Side-chain swaps in a minibinder for a FeoA family protein

The target is a FeoA family protein from Actinomycetes: MTRVTPTAAPAGLLSAPPDGRTAPLAEFPPGSVVLVTGTAADAPAAVVRRLEDLGFTAGSQVEVVRRAPLRDPTIYRVRDYDVCLRRAQAAYLLARELDG

The starting design is a minibinder of 81 residues: SLYERVRERYRGNFPGISEEELERKLRSLAVVVEDAMDELAGVIIRRPEEVIEEIQRKFERKYSREAVALLREWLVEFLLQ

Here is the predicted structure of the unmutated complex.
Amino acid sequence: MTRVTPTAAPAGLLSAPPDGRTAPLAEFPPGSVVLVTGTAADAPAAVVRRLEDLGFTAGSQVEVVRRAPLRDPTIYRVRDYDVCLRRAQAAYLLARELDG
Amino acid sequence: SLYERVRERYRGNFPGISEEELERKLRSLAVVVEDAMDELAGVIIRRPEEVIEEIQRKFERKYSREAVALLREWLVEFLLQ
């Protein structure tokens, strides 16, 4: 299967996905803390490699720090630094909300 | 929104500007902002002020001083707020 489809819901809304479910990172709102679970099957290999080099690997914790006034791009905190990603990039990362 | 603030500013700065000319200026700004969003893609933000300055210098070679000044306002809101 090439795609996780939590986005079948009405979309582009920035509410957090249901607890424990995997969704594209782009769908998590500022203030969310999530765990990267993998990459979308349709993600180009070069994009995946770049995202992994930036620290977005399975098992990595990511905080959604701030979204730009026009709602794209978004700043994410990973490892010990902030990274700016476009919505399209973040949509290739699959994540779930961390249990407290 | 950014575009509404810029619309008001253009009307103030250019009395008598036609709606057609105003729309053209706003579409031109949207191109610059979209380019900046792409420029920020994958950037590690350690010193936001330096990121703003690097984007400004690069964009001054591509776009008018007016457009880059407006872009800087958006960059400051995003990266320093």

The site on the target includes a loop from Ala68 to Pro73, the strands flanking it, and a strand from Tyr81 to Leu85, followed by Arg86. The binder meets it with helices 1, 2 and 4 and the loop after helix 2. All structures and binding effects here are computed, not measured. Every swap is in the binder, and each variant is compared with the baseline, the best design so far.

What does D38Q do? The binder's Asp38, in helix 2, forms a salt bridge with the target's Arg86.

Result: The modelled interaction gets much weaker, and the binder can no longer be placed reliably. Glutamine can hydrogen bond but has no charge, which suggests that the attraction to Arg86 helps anchor the complex.

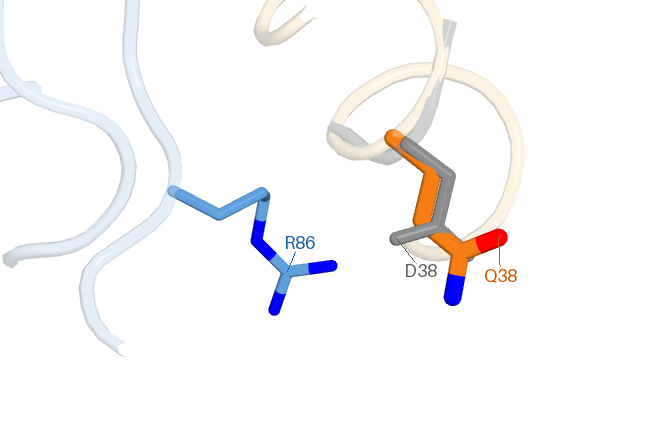
D38Q is overlaid on the baseline pose beside Arg86, with the old side chain gray, the new one orange and target residues blue. In every panel, a dashed line is a polar contact in that particular model; some don't hold up in repeat predictions, and the text doesn't count them.

How does E77L fare? Glu77, in the binder's helix 4, rests against the target's Pro69.

Result: This variant has a far weaker modelled interaction. Leucine leaves Pro69 and only grazes the target's Arg66. The binder's Leu2 and Tyr3 reach Pro69, but its Trp74 loses Pro73 and its Gly42 loses a hydrogen bond to the target's Arg50. Glutamate's charge may suit the arginine-rich surroundings better.

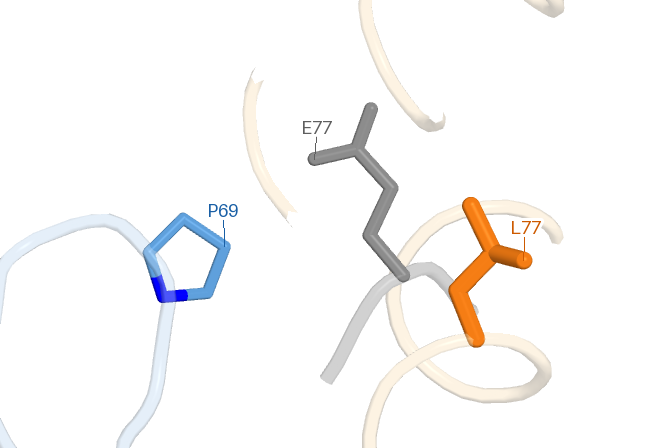
E77L is shown with the target's Pro69.

Would a negative charge from Q81E matter? Gln81, the binder's C-terminal residue, just brushes the target's Arg66.

Result: The modelled interaction is essentially unchanged, so the baseline stays. Glutamate makes the same faint contact without a salt bridge, perhaps because the chain end is mobile.

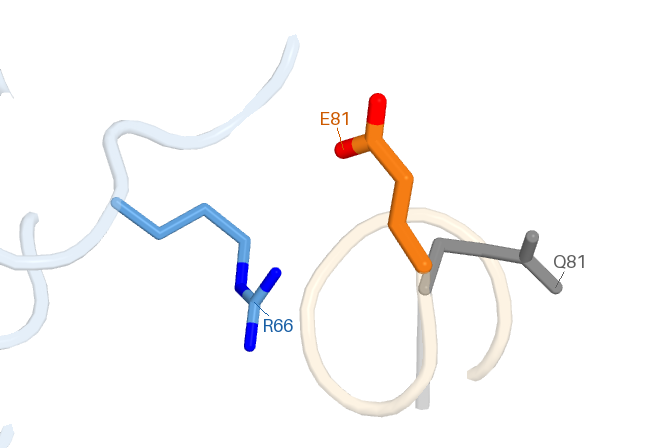
Q81E is shown with the target's Arg66.

What about S28A+I45V? The binder's Ser28, in helix 2, has no lasting target contact. Its loop residue Ile45 makes a backbone hydrogen bond with the target's Asp82 and packs against Cys84.

Result: The modelled interaction gets stronger, and both swaps enter the baseline. Ala28 stays off the interface, while Val45 keeps the backbone bond but loses Cys84. The contacts do not explain the gain. Alanine favors helices and valine suits extended backbones, but neither swap is tested alone.

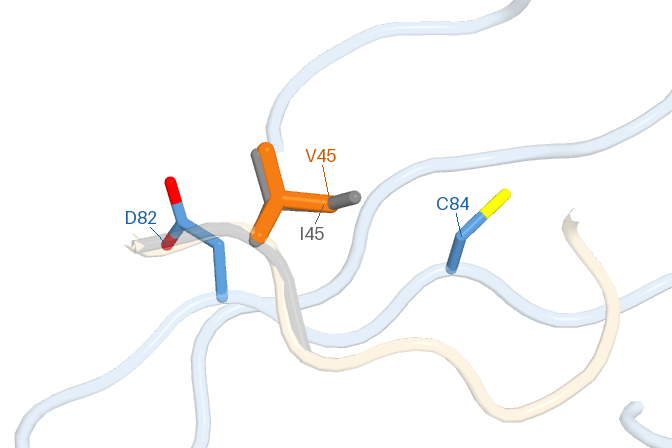
I45V is shown with the target's Asp82 and Cys84.

How does an aromatic ring do in L79F? The binder's Leu79, in helix 4, lightly touches the target's Arg66 and Ile75.

Result: A much weaker modelled interaction follows, although phenylalanine packs against Ile75 and the binder's Val45 gains packing on the target's Asp82. Added contact is no guarantee of a better fit, and the ring may crowd the binder's own structure.

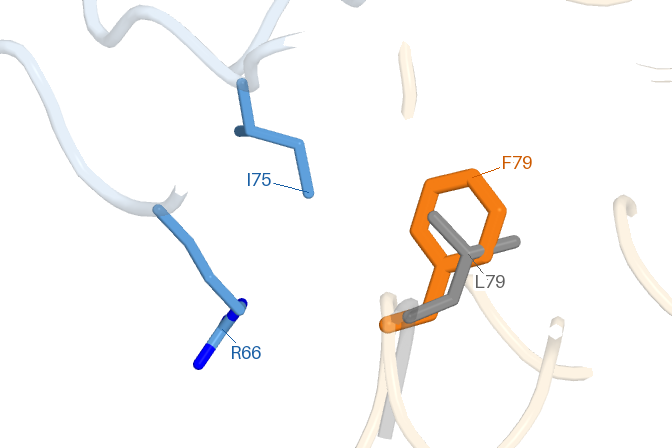
L79F is shown with the target's Arg66 and Ile75.

What happens with D38P+E77D? The binder's Asp38 pairs with the target's Arg86, and its Glu77 lies on Pro69.

Result: The modelled interaction weakens sharply. Pro38 has no stable target contact, and the shorter Asp77 scarcely reaches Pro69. Losing the charge at 38 fits the D38Q outcome, though proline may also distort helix 2, and the swaps cannot be separated.

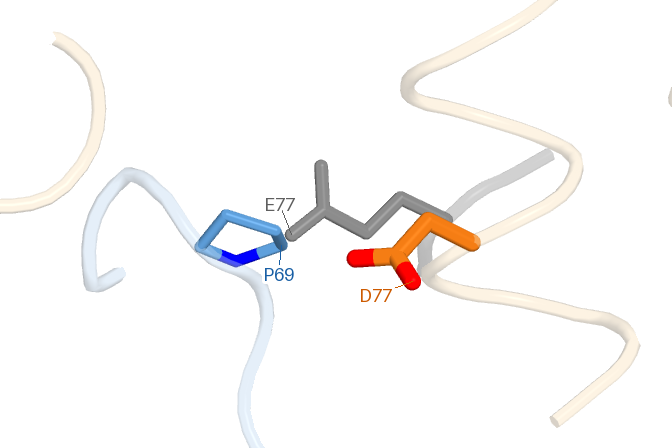
E77D is shown with the target's Pro69.

Where does V43K+L79F lead? The binder's loop residue Val43 hydrogen bonds to the target's Cys84, backbone to backbone, while Leu79 grazes Arg66 and Ile75.

Result: The modelled interaction is far weaker. Lys43 preserves the backbone bond, and Phe79 packs on the target's Ile75 and Cys84. L79F alone causes a large loss, so this says little about lysine.

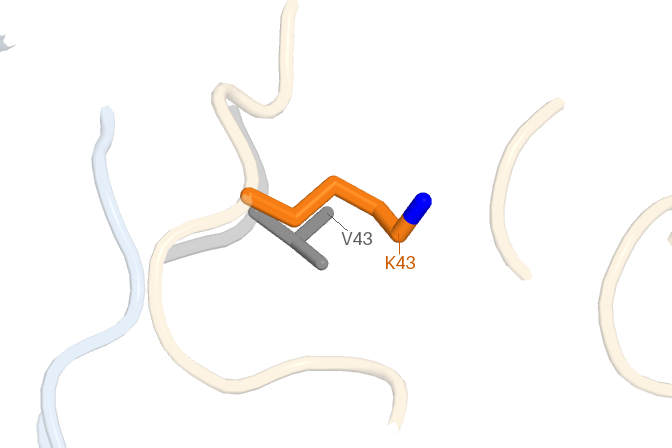
V43K is shown, with no target residue near enough to draw.

What comes of M37L+V43I? Met37, in the binder's helix 2, spreads across the target's Leu70, Asp72, Pro73 and Arg86, and Val43 bonds to the backbone of Cys84.

Result: The modelled interaction gets weaker. Ile43 keeps the backbone bond, but Leu37 retains only Pro73 and Arg86. Branched leucine may lack methionine's reach along the target loop, although the swap at 43 could contribute.

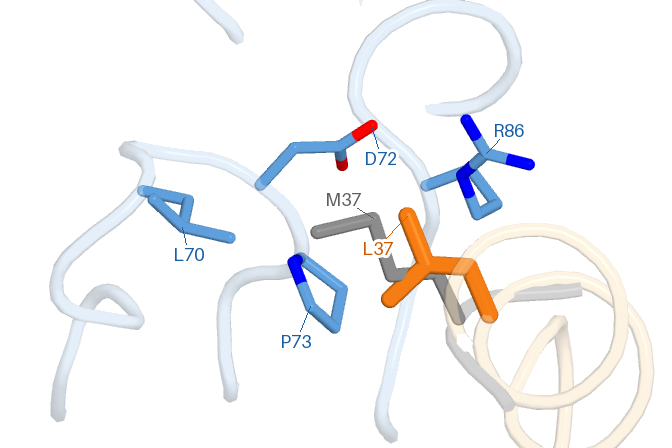
M37L is shown with the target's Leu70, Asp72, Pro73 and Arg86.

Does reversing a charge with E54R register? Glu54, in the binder's helix 3, has no persistent contact with the target.

Result: The modelled interaction stays about the same, and the swap is not kept. Arginine also stays clear of the target, which probably explains why either charge is tolerated.

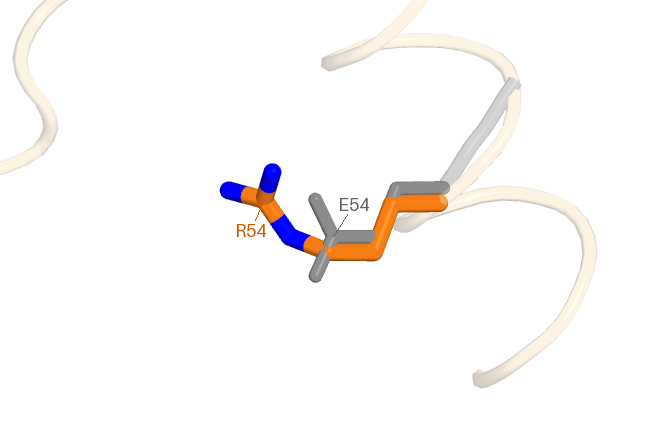
E54R is shown, with no target residue within drawing range.

What do the alanines of E34A+V45A bring? The binder's Glu34, in helix 2, forms a salt bridge with the target's Arg86, and Val45 bonds to the backbone of Asp82.

Result: The modelled interaction becomes much weaker, with no dependable pose. One swap removes a charge, and the other removes a branched side chain that may keep the loop extended. Either or both could be responsible.

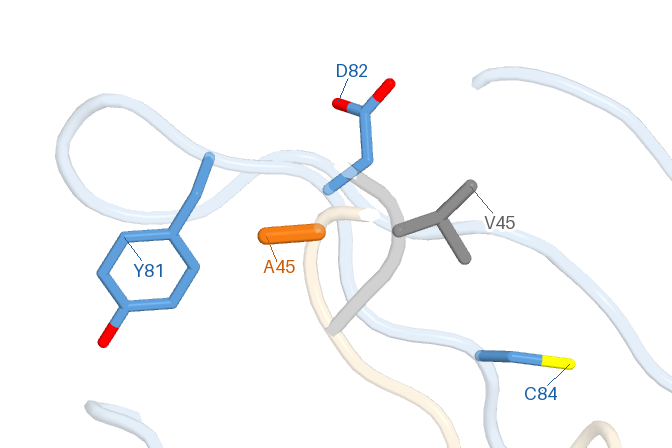
V45A is overlaid on the baseline pose with the target's Tyr81, Asp82 and Cys84.

How does Y3V+L79W compare? Tyr3, in the binder's helix 1, packs on the target's Leu70, while Leu79 skims Arg66 and Ile75.

Result: The pair greatly weakens the modelled interaction. Val3 still touches Leu70, and Trp79 packs on the target's Ile75, Asp82 and Cys84, with a hydrogen bond to Asp82. The binder's Arg46 gains a salt bridge to the target's Asp80, but Met37 loses Leu70, Asp72 and Arg86. Bulk at 79 may shift the binder, though Y3V could share the blame.

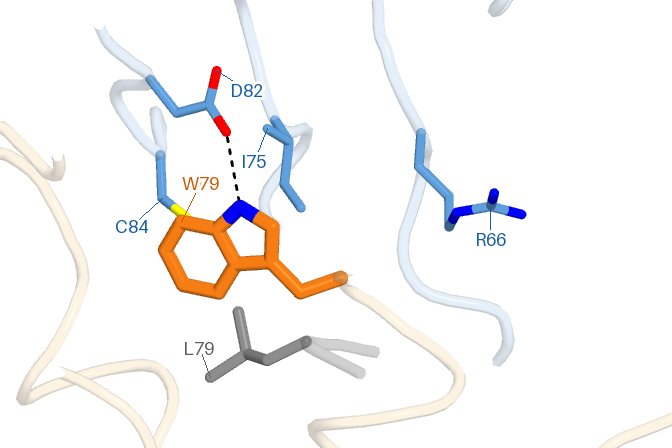
L79W is shown with the target's Arg66, Ile75, Asp82 and Cys84.

What does a larger ring do in F78W? Phe78, in the binder's helix 4, sits among the target's Arg67, Ala68, Pro69, Pro73, Thr74, Ile75 and Cys84, and makes a backbone hydrogen bond to Arg66.

Result: The modelled interaction gets far weaker. Tryptophan keeps the hydrogen bond and much of the packing, but the binder's Trp74 loses Pro73 and its Glu77 loses Pro69. The ring seems too large to fit without displacing its neighbors.

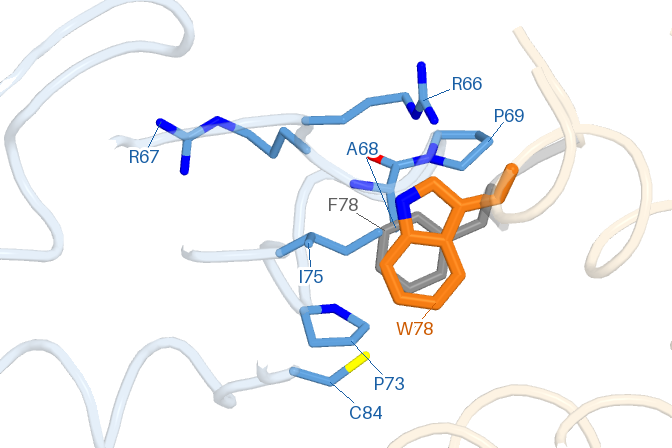
F78W is shown with the target's Arg66 to Pro69, Pro73, Ile75 and Cys84.

And a smaller side chain, with F78V? This replaces the same binder phenylalanine, nestled between the target's Ala68, Pro73, Ile75 and Cys84.

Result: The modelled interaction is weaker, though less so than with tryptophan. Valine keeps the backbone bond to Arg66 but packs only on Ala68, probably leaving the pocket underfilled.

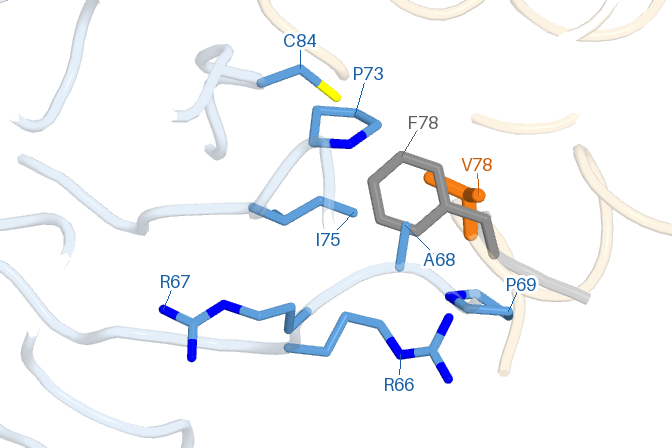
F78V is shown with the target's Arg66 to Pro69, Pro73, Ile75 and Cys84.

What is the effect of G42D+W74F? The backbone of the binder's loop residue Gly42 bonds to the target's Arg50 and Cys84. Trp74, in binder helix 4, covers the target's Ala68, Pro69 and Pro73 and hydrogen bonds to the Pro69 backbone.

Result: Together they weaken the modelled interaction. Asp42 keeps both bonds and adds a salt bridge to Arg50. Phe74, lacking tryptophan's ring NH, only packs on Pro69, and the binder's Met37 loses most of its contacts. These losses may outweigh the salt bridge, or the loop may need glycine's flexibility.

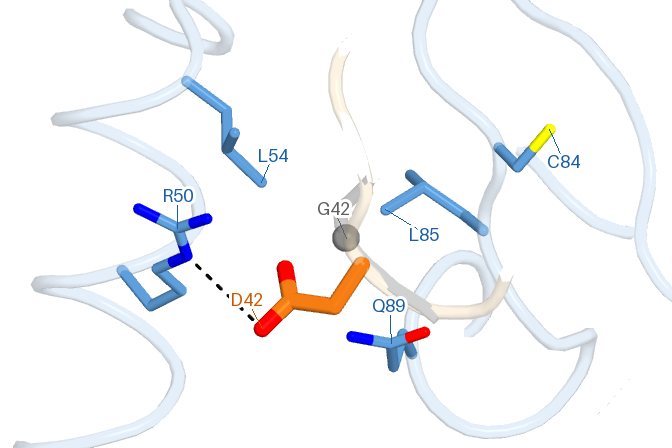
G42D is shown with the target's Arg50, Leu54, Cys84, Leu85 and Gln89.

How does R46F+F78W turn out? The binder's loop residue Arg46 brushes the target's Tyr81, and Phe78 occupies the pocket by Pro73 and Ile75.

Result: The modelled interaction is much weaker. Phe46 finds no lasting contact, while Trp78 enters the pocket and the binder's Trp74 and Glu77 again lose proline contacts. F78W alone could account for this.

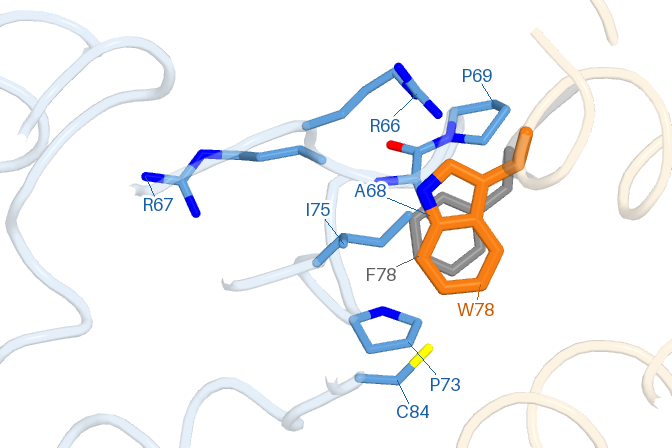
F78W, from the variant that also carries R46F, is shown with the target's Arg66 to Pro69, Pro73, Ile75 and Cys84.

What follows from R9K? Arg9, in the binder's helix 1, makes no sustained contact with the target.

Result: The modelled interaction gets much stronger, and this variant becomes the baseline. Lys9 packs on the target's Leu70, as does the binder's Arg5, which also hydrogen bonds to the Leu70 backbone. The slimmer lysine may let helix 1 settle against the loop. The gain comes even though Arg5 nears the target's like-charged Arg71 and the binder's Glu34 loses its salt bridge to Arg86.

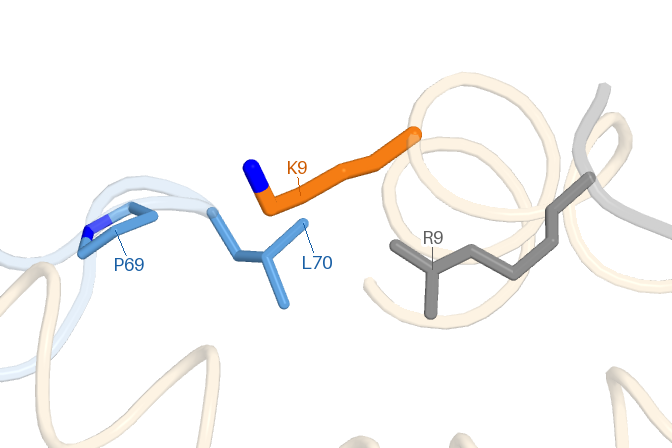
R9K is shown with the target's Pro69 and Leu70, the old binder overlaid on the new pose.

What does a positive charge do in M37K? The binder's Met37 now packs against the target's Asp72, Pro73 and Arg86.

Result: The modelled interaction gets far weaker, and no reliable pose emerges. Although Asp72 is close, lysine would probably bury a charge against Pro73 and be repelled by Arg86.

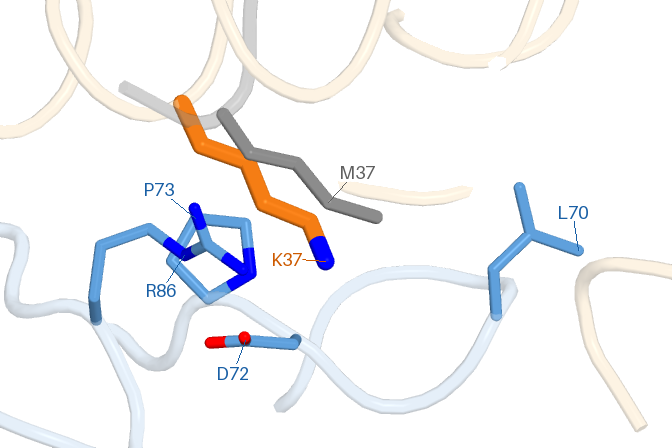
M37K is overlaid on the baseline pose with the target's Leu70, Asp72, Pro73 and Arg86.

The best design overall carries R9K+S28A+I45V, and its modelled interaction is far stronger than the starting design's, with a confidently predicted interface: SLYERVREKYRGNFPGISEEELERKLRALAVVVEDAMDELAGVIVRRPEEVIEEIQRKFERKYSREAVALLREWLVEFLLQ

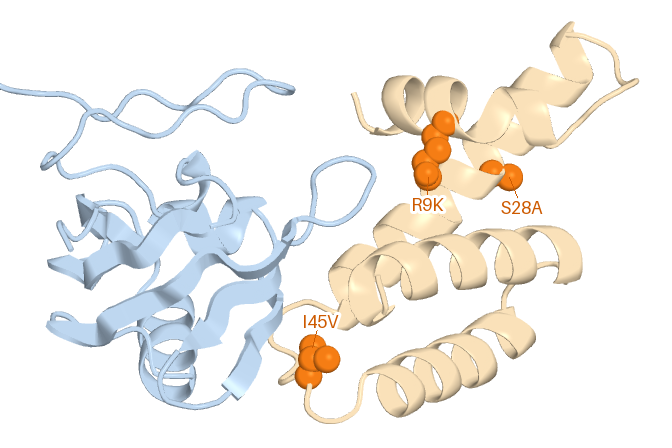
The final complex shows the target in pale blue, the binder in pale orange and the changed side chains as orange spheres.

So what does this target want? The predictions favor a binder that surrounds the target's loop from Ala68 to Pro73. On the binder, that means a pocket-filling phenylalanine at 78, tryptophan at 74 and glutamate at 77 by the target's Pro69, and a long, uncharged methionine at 37. Lysine at 9 joins Leu2 and Arg5 against the target's Leu70. Aspartate at 38 supplies the negative charge for the target's Arg86, whereas the salt bridge from Glu34 appears dispensable.

The predictions also favor keeping the backbone bonds from binder residues 42, 43 and 45 to the target's Cys84 and Asp82, with Ile44 against the target's Leu54 and Tyr81. They argue against neutralizing position 38, placing lysine at 37 or leucine at 77, enlarging or shrinking Phe78, and putting an aromatic ring at 79, even when it adds contacts.